# Minibinder variants against a polymerase nucleotidyl transferase domain-containing protein

The target was a polymerase nucleotidyl transferase domain-containing protein, possibly just one domain of it. Its site spanned helices, strands and loops, mixing charged side chains with aromatic and aliphatic ones.

Target sequence: MAGIKIAEPTLQEIVRQLLTAGRPDKIILFGSTARGQSTIESDYDLLVVENTEQPRHLRAAPYRRALKNLGHPKDILVWTMREITEWQNVPNAFITTALREGRTLYER

Starting 92-residue minibinder: MSISDYYKIIEFELDGKKYKLEVDGYQFSITGENINEATALKLAKYVKDNLAKEIYKDYSYSPARILFFKEGDGVRYHFGSDLSFTKKEKLN

All structures and binding effects described here were computed, not measured.

At the start, binder Asp5 and Asp24 formed salt bridges with target Arg64 and Arg56, respectively, while binder Ser2, Ser4 and Tyr26 hydrogen-bonded to target Asp75. Each variant was made from, and compared with, the best design so far, called the parent. Substituted residues always belong to the binder.

1. Arginine in place of Tyr26, with tyrosine in place of both Gln27 and Phe68, was predicted to weaken binding. In the parent, Tyr26 also lay against target Leu77 and Phe94, and Gln27 hydrogen-bonded to target Arg56. The variant could not be placed reliably, leaving its contacts unknown.

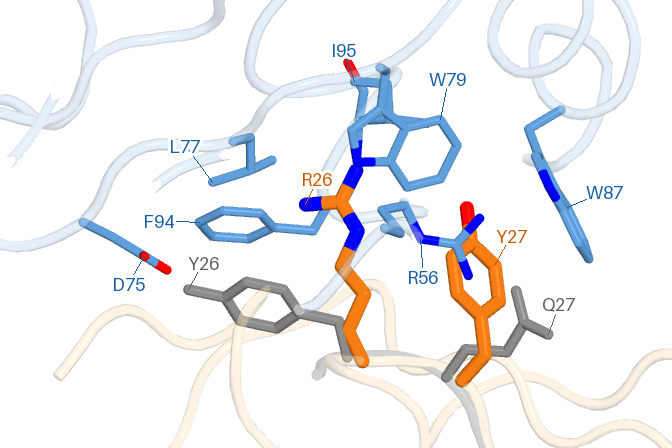
Arginine at 26 and tyrosine at 27, overlaid on the parent's pose near target Arg56, Asp75 and Phe94, with old side chains gray, new ones orange and target residues blue. Here and below, any dashes link polar atoms that lie close in one sampled model; the discussion ignores those that don't recur across predictions.

2. Asparagine in place of Ser60, glutamate in place of Ala64 and glutamine in place of His78 had a positive predicted effect, giving a new parent. Strand residue His78 had rested on target Trp87, whereas Gln78 only grazed target Val90. Loop positions 60 and 64 had no lasting contact before or after, so the contacts did not explain the gain.

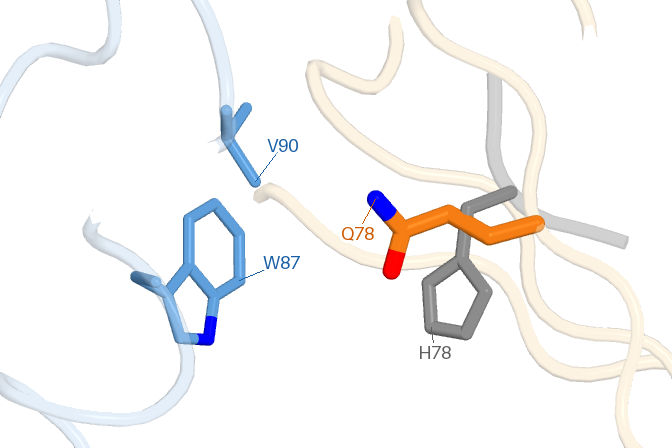
Glutamine at 78 near target Trp87 and Val90.

3. Tryptophan in place of both Asp5 and Gln27, with leucine in place of Tyr6, was predicted to destabilize the complex greatly. No dependable pose emerged. Tryptophan could not replace the charge that Asp5 offered target Arg64, and may have been too bulky where Gln27 now met target Trp87.

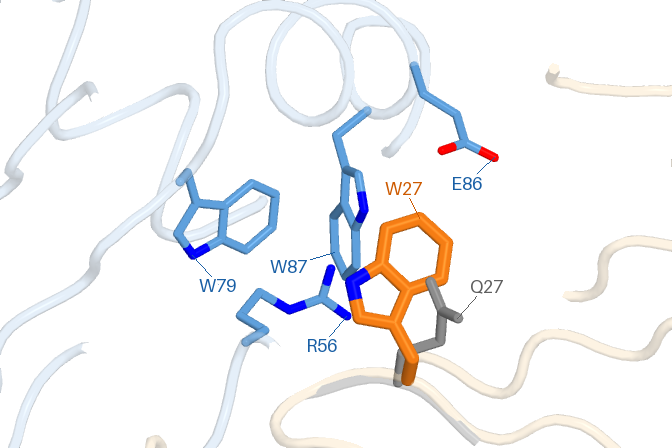
Tryptophan at 27, overlaid near target Arg56 and Trp87.

4. With asparagine in place of Tyr26, lysine in place of Gln78 and tyrosine in place of Lys88, the variant was predicted to bind far worse. Its placement was uncertain. Gln78 and Lys88 had only brushed the target, so a plausible cause was that short, polar asparagine could not span target Asp75 and Phe94 as Tyr26 had.

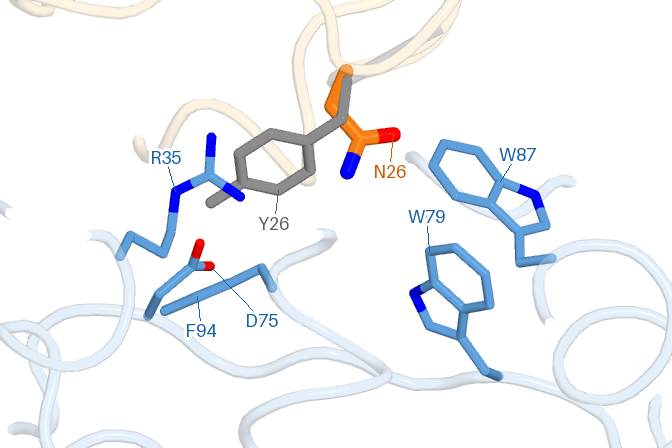
Asparagine at 26, overlaid near target Asp75 and Phe94.

5. Threonine in place of Tyr7, glutamine in place of Asp24 and tryptophan in place of Tyr26 were predicted to diminish binding sharply. Gone were the ring against target His57, the charge paired with target Arg56 and the hydroxyl suited to target Asp75. Any of these losses may have mattered, and the new contacts were unresolved.

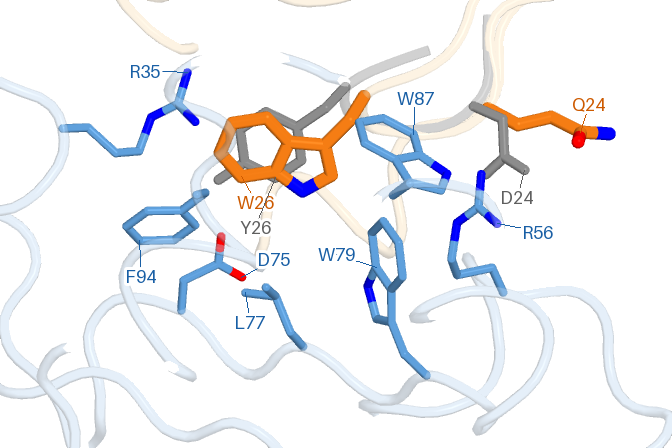
Tryptophan at 26 and glutamine at 24, overlaid near target Arg56, Asp75 and Phe94.

6. For leucine in place of Tyr6, glutamine in place of Tyr61 and histidine in place of Lys88, the predicted effect was negative. The old residues had merely skimmed target His57, Lys74 and Glu86, respectively, and the variant had no trustworthy pose, so contacts explained little.

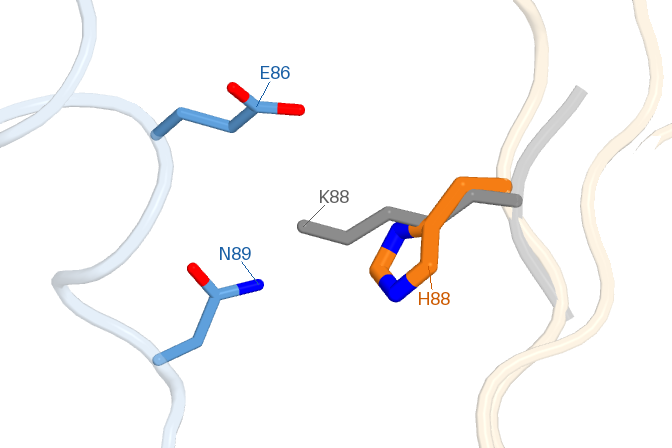
Histidine at 88, overlaid near target Glu86 and Asn89.

7. Proline in place of Ser4, histidine in place of Arg65 and serine in place of Lys88 were predicted to weaken binding greatly. The binder's position was unclear. Proline, lacking both a hydroxyl and a backbone NH, could not keep Ser4's hydrogen bond to target Asp75 and may have distorted the loop.

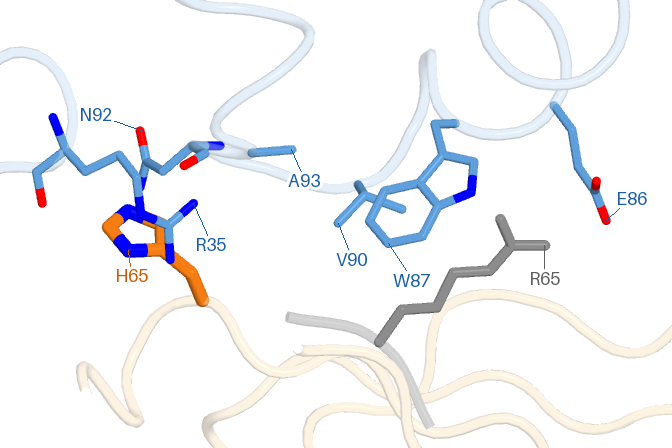
Histidine at 65, overlaid near target Trp87 and Asn92.

8. Alanine in place of Ile3, leucine in place of Tyr7 and aspartate in place of Glu64 had a strongly negative predicted effect. Of the three, only Tyr7, on the first strand, had made substantial contact. Its flat ring perhaps suited target His57 better than leucine did, though no reliable pose showed this.

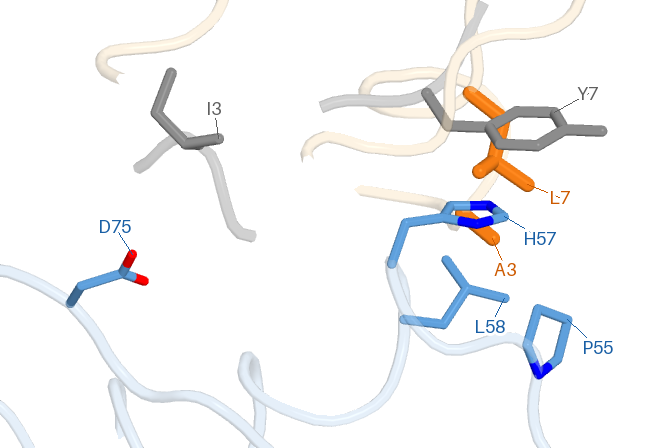
Leucine at 7 and alanine at 3, overlaid near target His57 and Asp75.

9. A variant with asparagine in place of Ser2 and tryptophan in place of both Ser4 and Arg65 was predicted to bind much worse. Both serines had hydrogen-bonded to target Asp75, and Ser2 also to target Arg64. Larger residues may have disrupted this network, but their arrangement was uncertain.

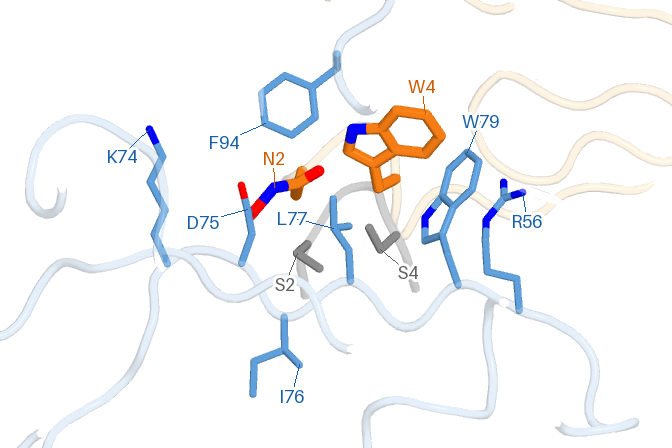
Tryptophan at 4 and asparagine at 2 near target Lys74, Asp75 and Leu77.

10. Phenylalanine in place of Asp5, asparagine in place of Asp24 and histidine in place of Arg65 were predicted to destabilize the complex severely. The variant found no convincing position, plausibly because target Arg64 and Arg56 both lost their acidic partners.

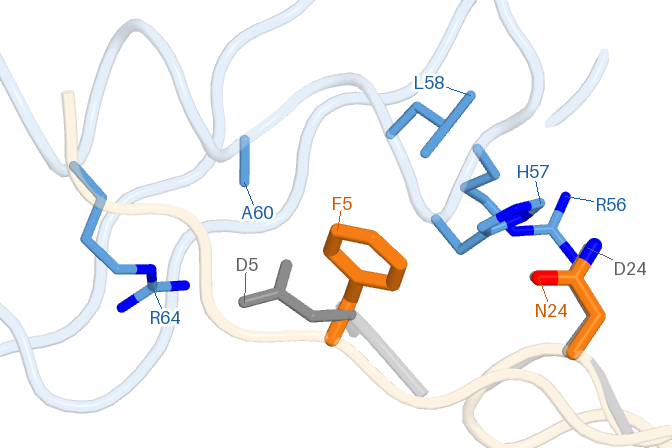
Phenylalanine at 5 and asparagine at 24, overlaid near target Arg56 and Arg64.

11. With tyrosine in place of Asp5, asparagine in place of Tyr26 and phenylalanine in place of Glu64, the predicted effect was strongly negative. New contacts could not be assigned, but losing both the salt bridge to target Arg64 and the ring against target Phe94 probably contributed.

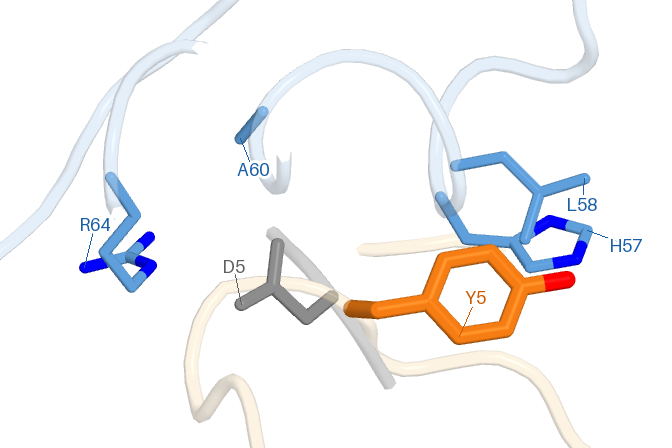
Tyrosine at 5, overlaid near target His57 and Arg64.

12. Leucine in place of Tyr6, arginine in place of Gln27 and serine in place of Asn60 were predicted to diminish binding greatly. Gln27 had leaned on target Trp87. Arginine there might have been crowded, or repelled by target Arg56, although the pose was too doubtful to tell.

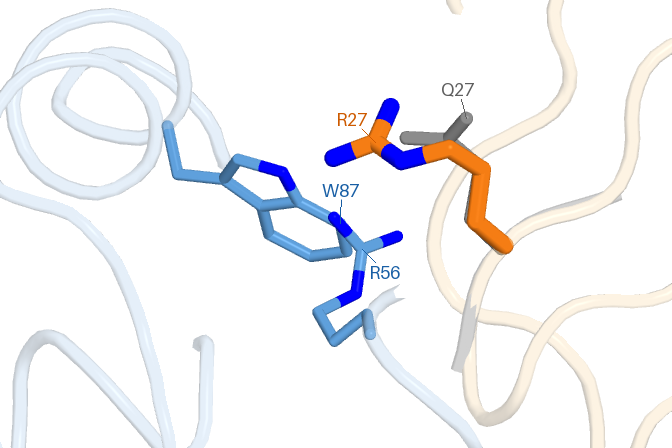
Arginine at 27, overlaid near target Arg56 and Trp87.

13. The variant carrying histidine in place of Ile3, methionine in place of Asp5 and phenylalanine in place of Glu64 was predicted to bind far worse. It lacked a settled pose. Like the other replacements of Asp5, methionine offered target Arg64 no countercharge, a likely cost that was never tested alone.

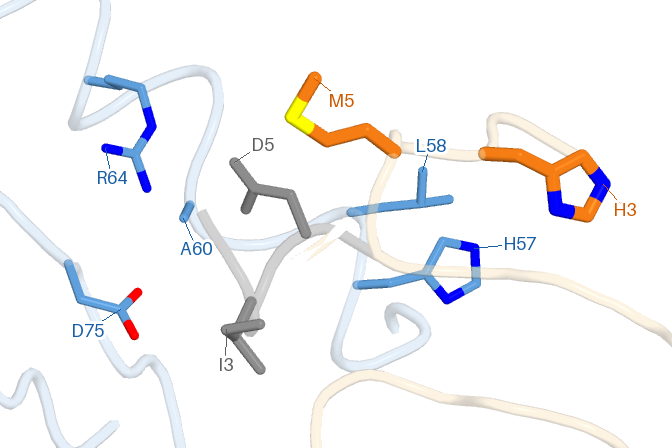
Methionine at 5 and histidine at 3, overlaid near target Arg64 and Asp75.

14. Leucine in place of Tyr6, with glutamate in place of both Asp24 and Asp58, left predicted binding about the same, and the parent was retained. Glu24 kept the salt bridge to target Arg56, adding packing and hydrogen bonds with that residue and target His57. Binder Thr86 also gained contact with target Val90 and Pro91, yet the extra contacts brought no net benefit. Leu6 grazed target His57 as tyrosine had, suggesting that it had not driven the earlier losses.

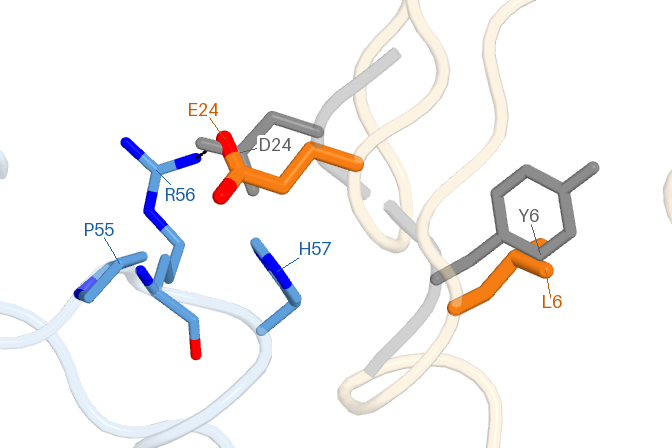
Glutamate at 24 and leucine at 6 near target Arg56 and His57.

15. Aspartate in place of Gln27, alanine in place of Glu64 and tyrosine in place of Phe68 were predicted to weaken binding sharply. Only Gln27 had steadily touched the target, at Trp87. A carboxylate may have been unfavorable beside that ring, but the modelled placement was unreliable.

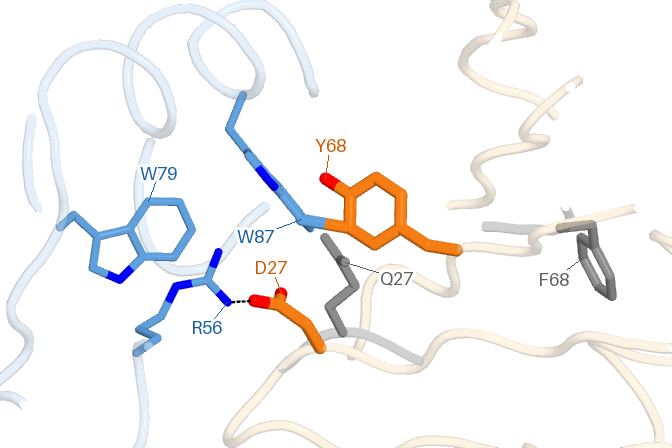
Aspartate at 27 and tyrosine at 68 near target Arg56, Trp79 and Trp87.

16. For threonine in place of Ser4, tyrosine in place of Glu64 and valine in place of Arg65, the predicted effect was strongly negative. Threonine retained a hydroxyl that could in principle bond to target Asp75, and the other two positions had lacked steady contacts. With no clear pose, the loss went unexplained.

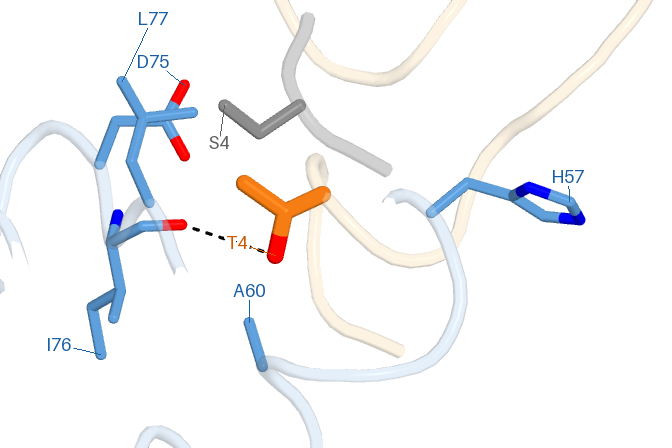
Threonine at 4 near target Asp75, Ile76 and Leu77.

17. Isoleucine in place of Lys70 was predicted to strengthen binding greatly, and this variant became the parent. Neither residue made steady target contact from this fourth-strand position. Elsewhere, binder Ser62 gained a hydrogen bond to target Lys74, binder Arg65 a salt bridge to target Asp45, and binder Phe69 contact with target Glu86, while binder Gln27 left target Trp87. Beta-branched isoleucine favors strands, so it may have acted indirectly by steadying the sheet.

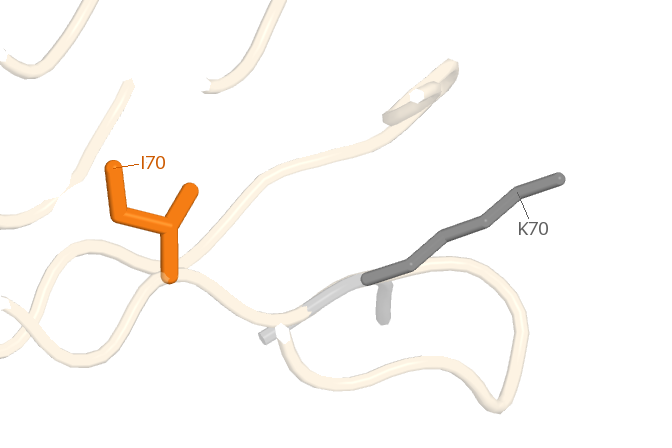
Isoleucine at 70, with the old binder laid onto the new pose and no target residue close enough to draw.

18. Glutamate in place of both Ser4 and Asp24, with tyrosine in place of Asn60, was predicted to destabilize the complex greatly. In this parent, Ser4 hydrogen-bonded to the backbone of target Ile76. Glu4 instead lay against target Leu77 and Asp75, and repulsion between the two acids was a likely cause. Glu24 kept its salt bridge and Tyr60 rested on target Lys74, but binder Asp82 and Ser84 lost their hydrogen bonds to target Asn92.

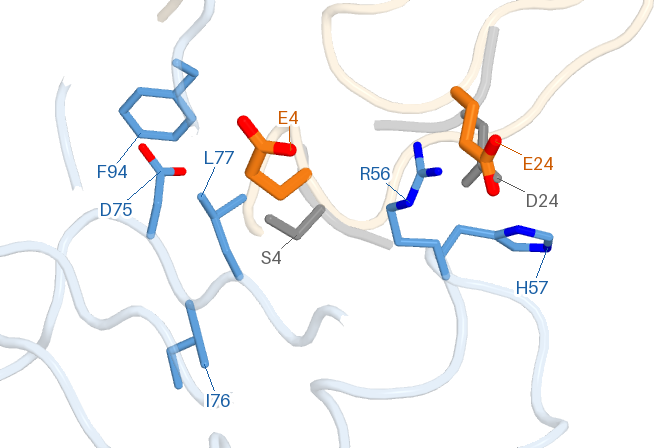
Glutamates at 4 and 24 near target Arg56, Asp75 and Leu77.

19. Valine in place of Ser4, aspartate in place of Asn60 and glutamate in place of Asp82 were predicted to boost binding, and all were kept. Val4 traded the backbone hydrogen bond for packing against target Asp75 and Leu77, without glutamate's charge. Asp60 grazed target Lys74 as before, and Glu82 only brushed target Asn92, to which Asp82 had hydrogen-bonded. Valine's packing may have helped, though no variant isolated it.

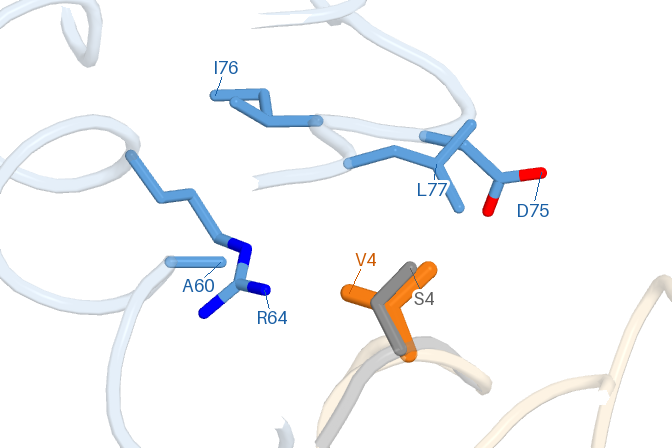
Valine at 4 near target Asp75, Ile76 and Leu77.

The best design overall was variant 19, which carried Val4, Asp60, Glu64, Ile70, Gln78 and Glu82. It was predicted to bind far better than the start, with a confidently modelled interface.

Final sequence: MSIVDYYKIIEFELDGKKYKLEVDGYQFSITGENINEATALKLAKYVKDNLAKEIYKDYDYSPERILFFIEGDGVRYQFGSELSFTKKEKLN

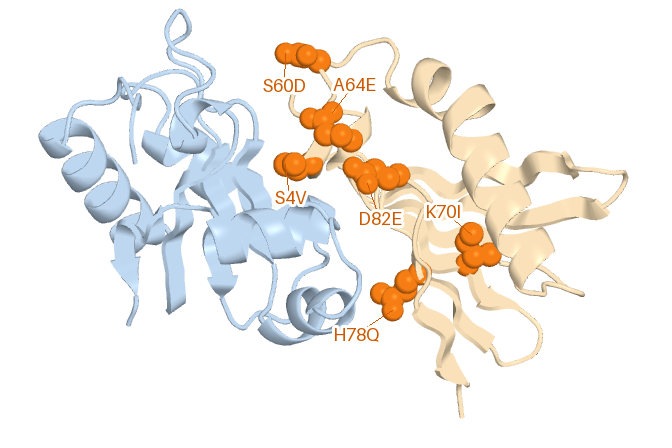
The final complex, with the target pale blue, the binder pale orange and side chains that differ from the start as orange spheres.

The predictions favored a binder that complemented the target's charges: acids at 5 and 24 for target Arg64 and Arg56, arginine at 65 for target Asp45 and Asp75, and arginine at 76 for target Glu86. They also favored tyrosine at 7 against target His57, and at 26, where it combined a hydrogen bond to target Asp75 with packing against target Leu77 and Phe94. Binder Leu67, Phe69 and Phe85, which like Arg76 were never varied, covered a largely nonpolar target surface including Trp79, Trp87, Val90 and Phe94.

Away from the interface, isoleucine was preferred to lysine at 70, the only substitution tested alone. Position 4 appeared to suit a small, uncharged residue such as valine or serine, although a combination containing threonine fared badly. Judging from combined substitutions, the changes to avoid were removing the acids at 5 and 24, replacing Tyr7 or Tyr26, adding bulk or charge at 27, and putting proline, tryptophan or an acid at 4, beside target Asp75.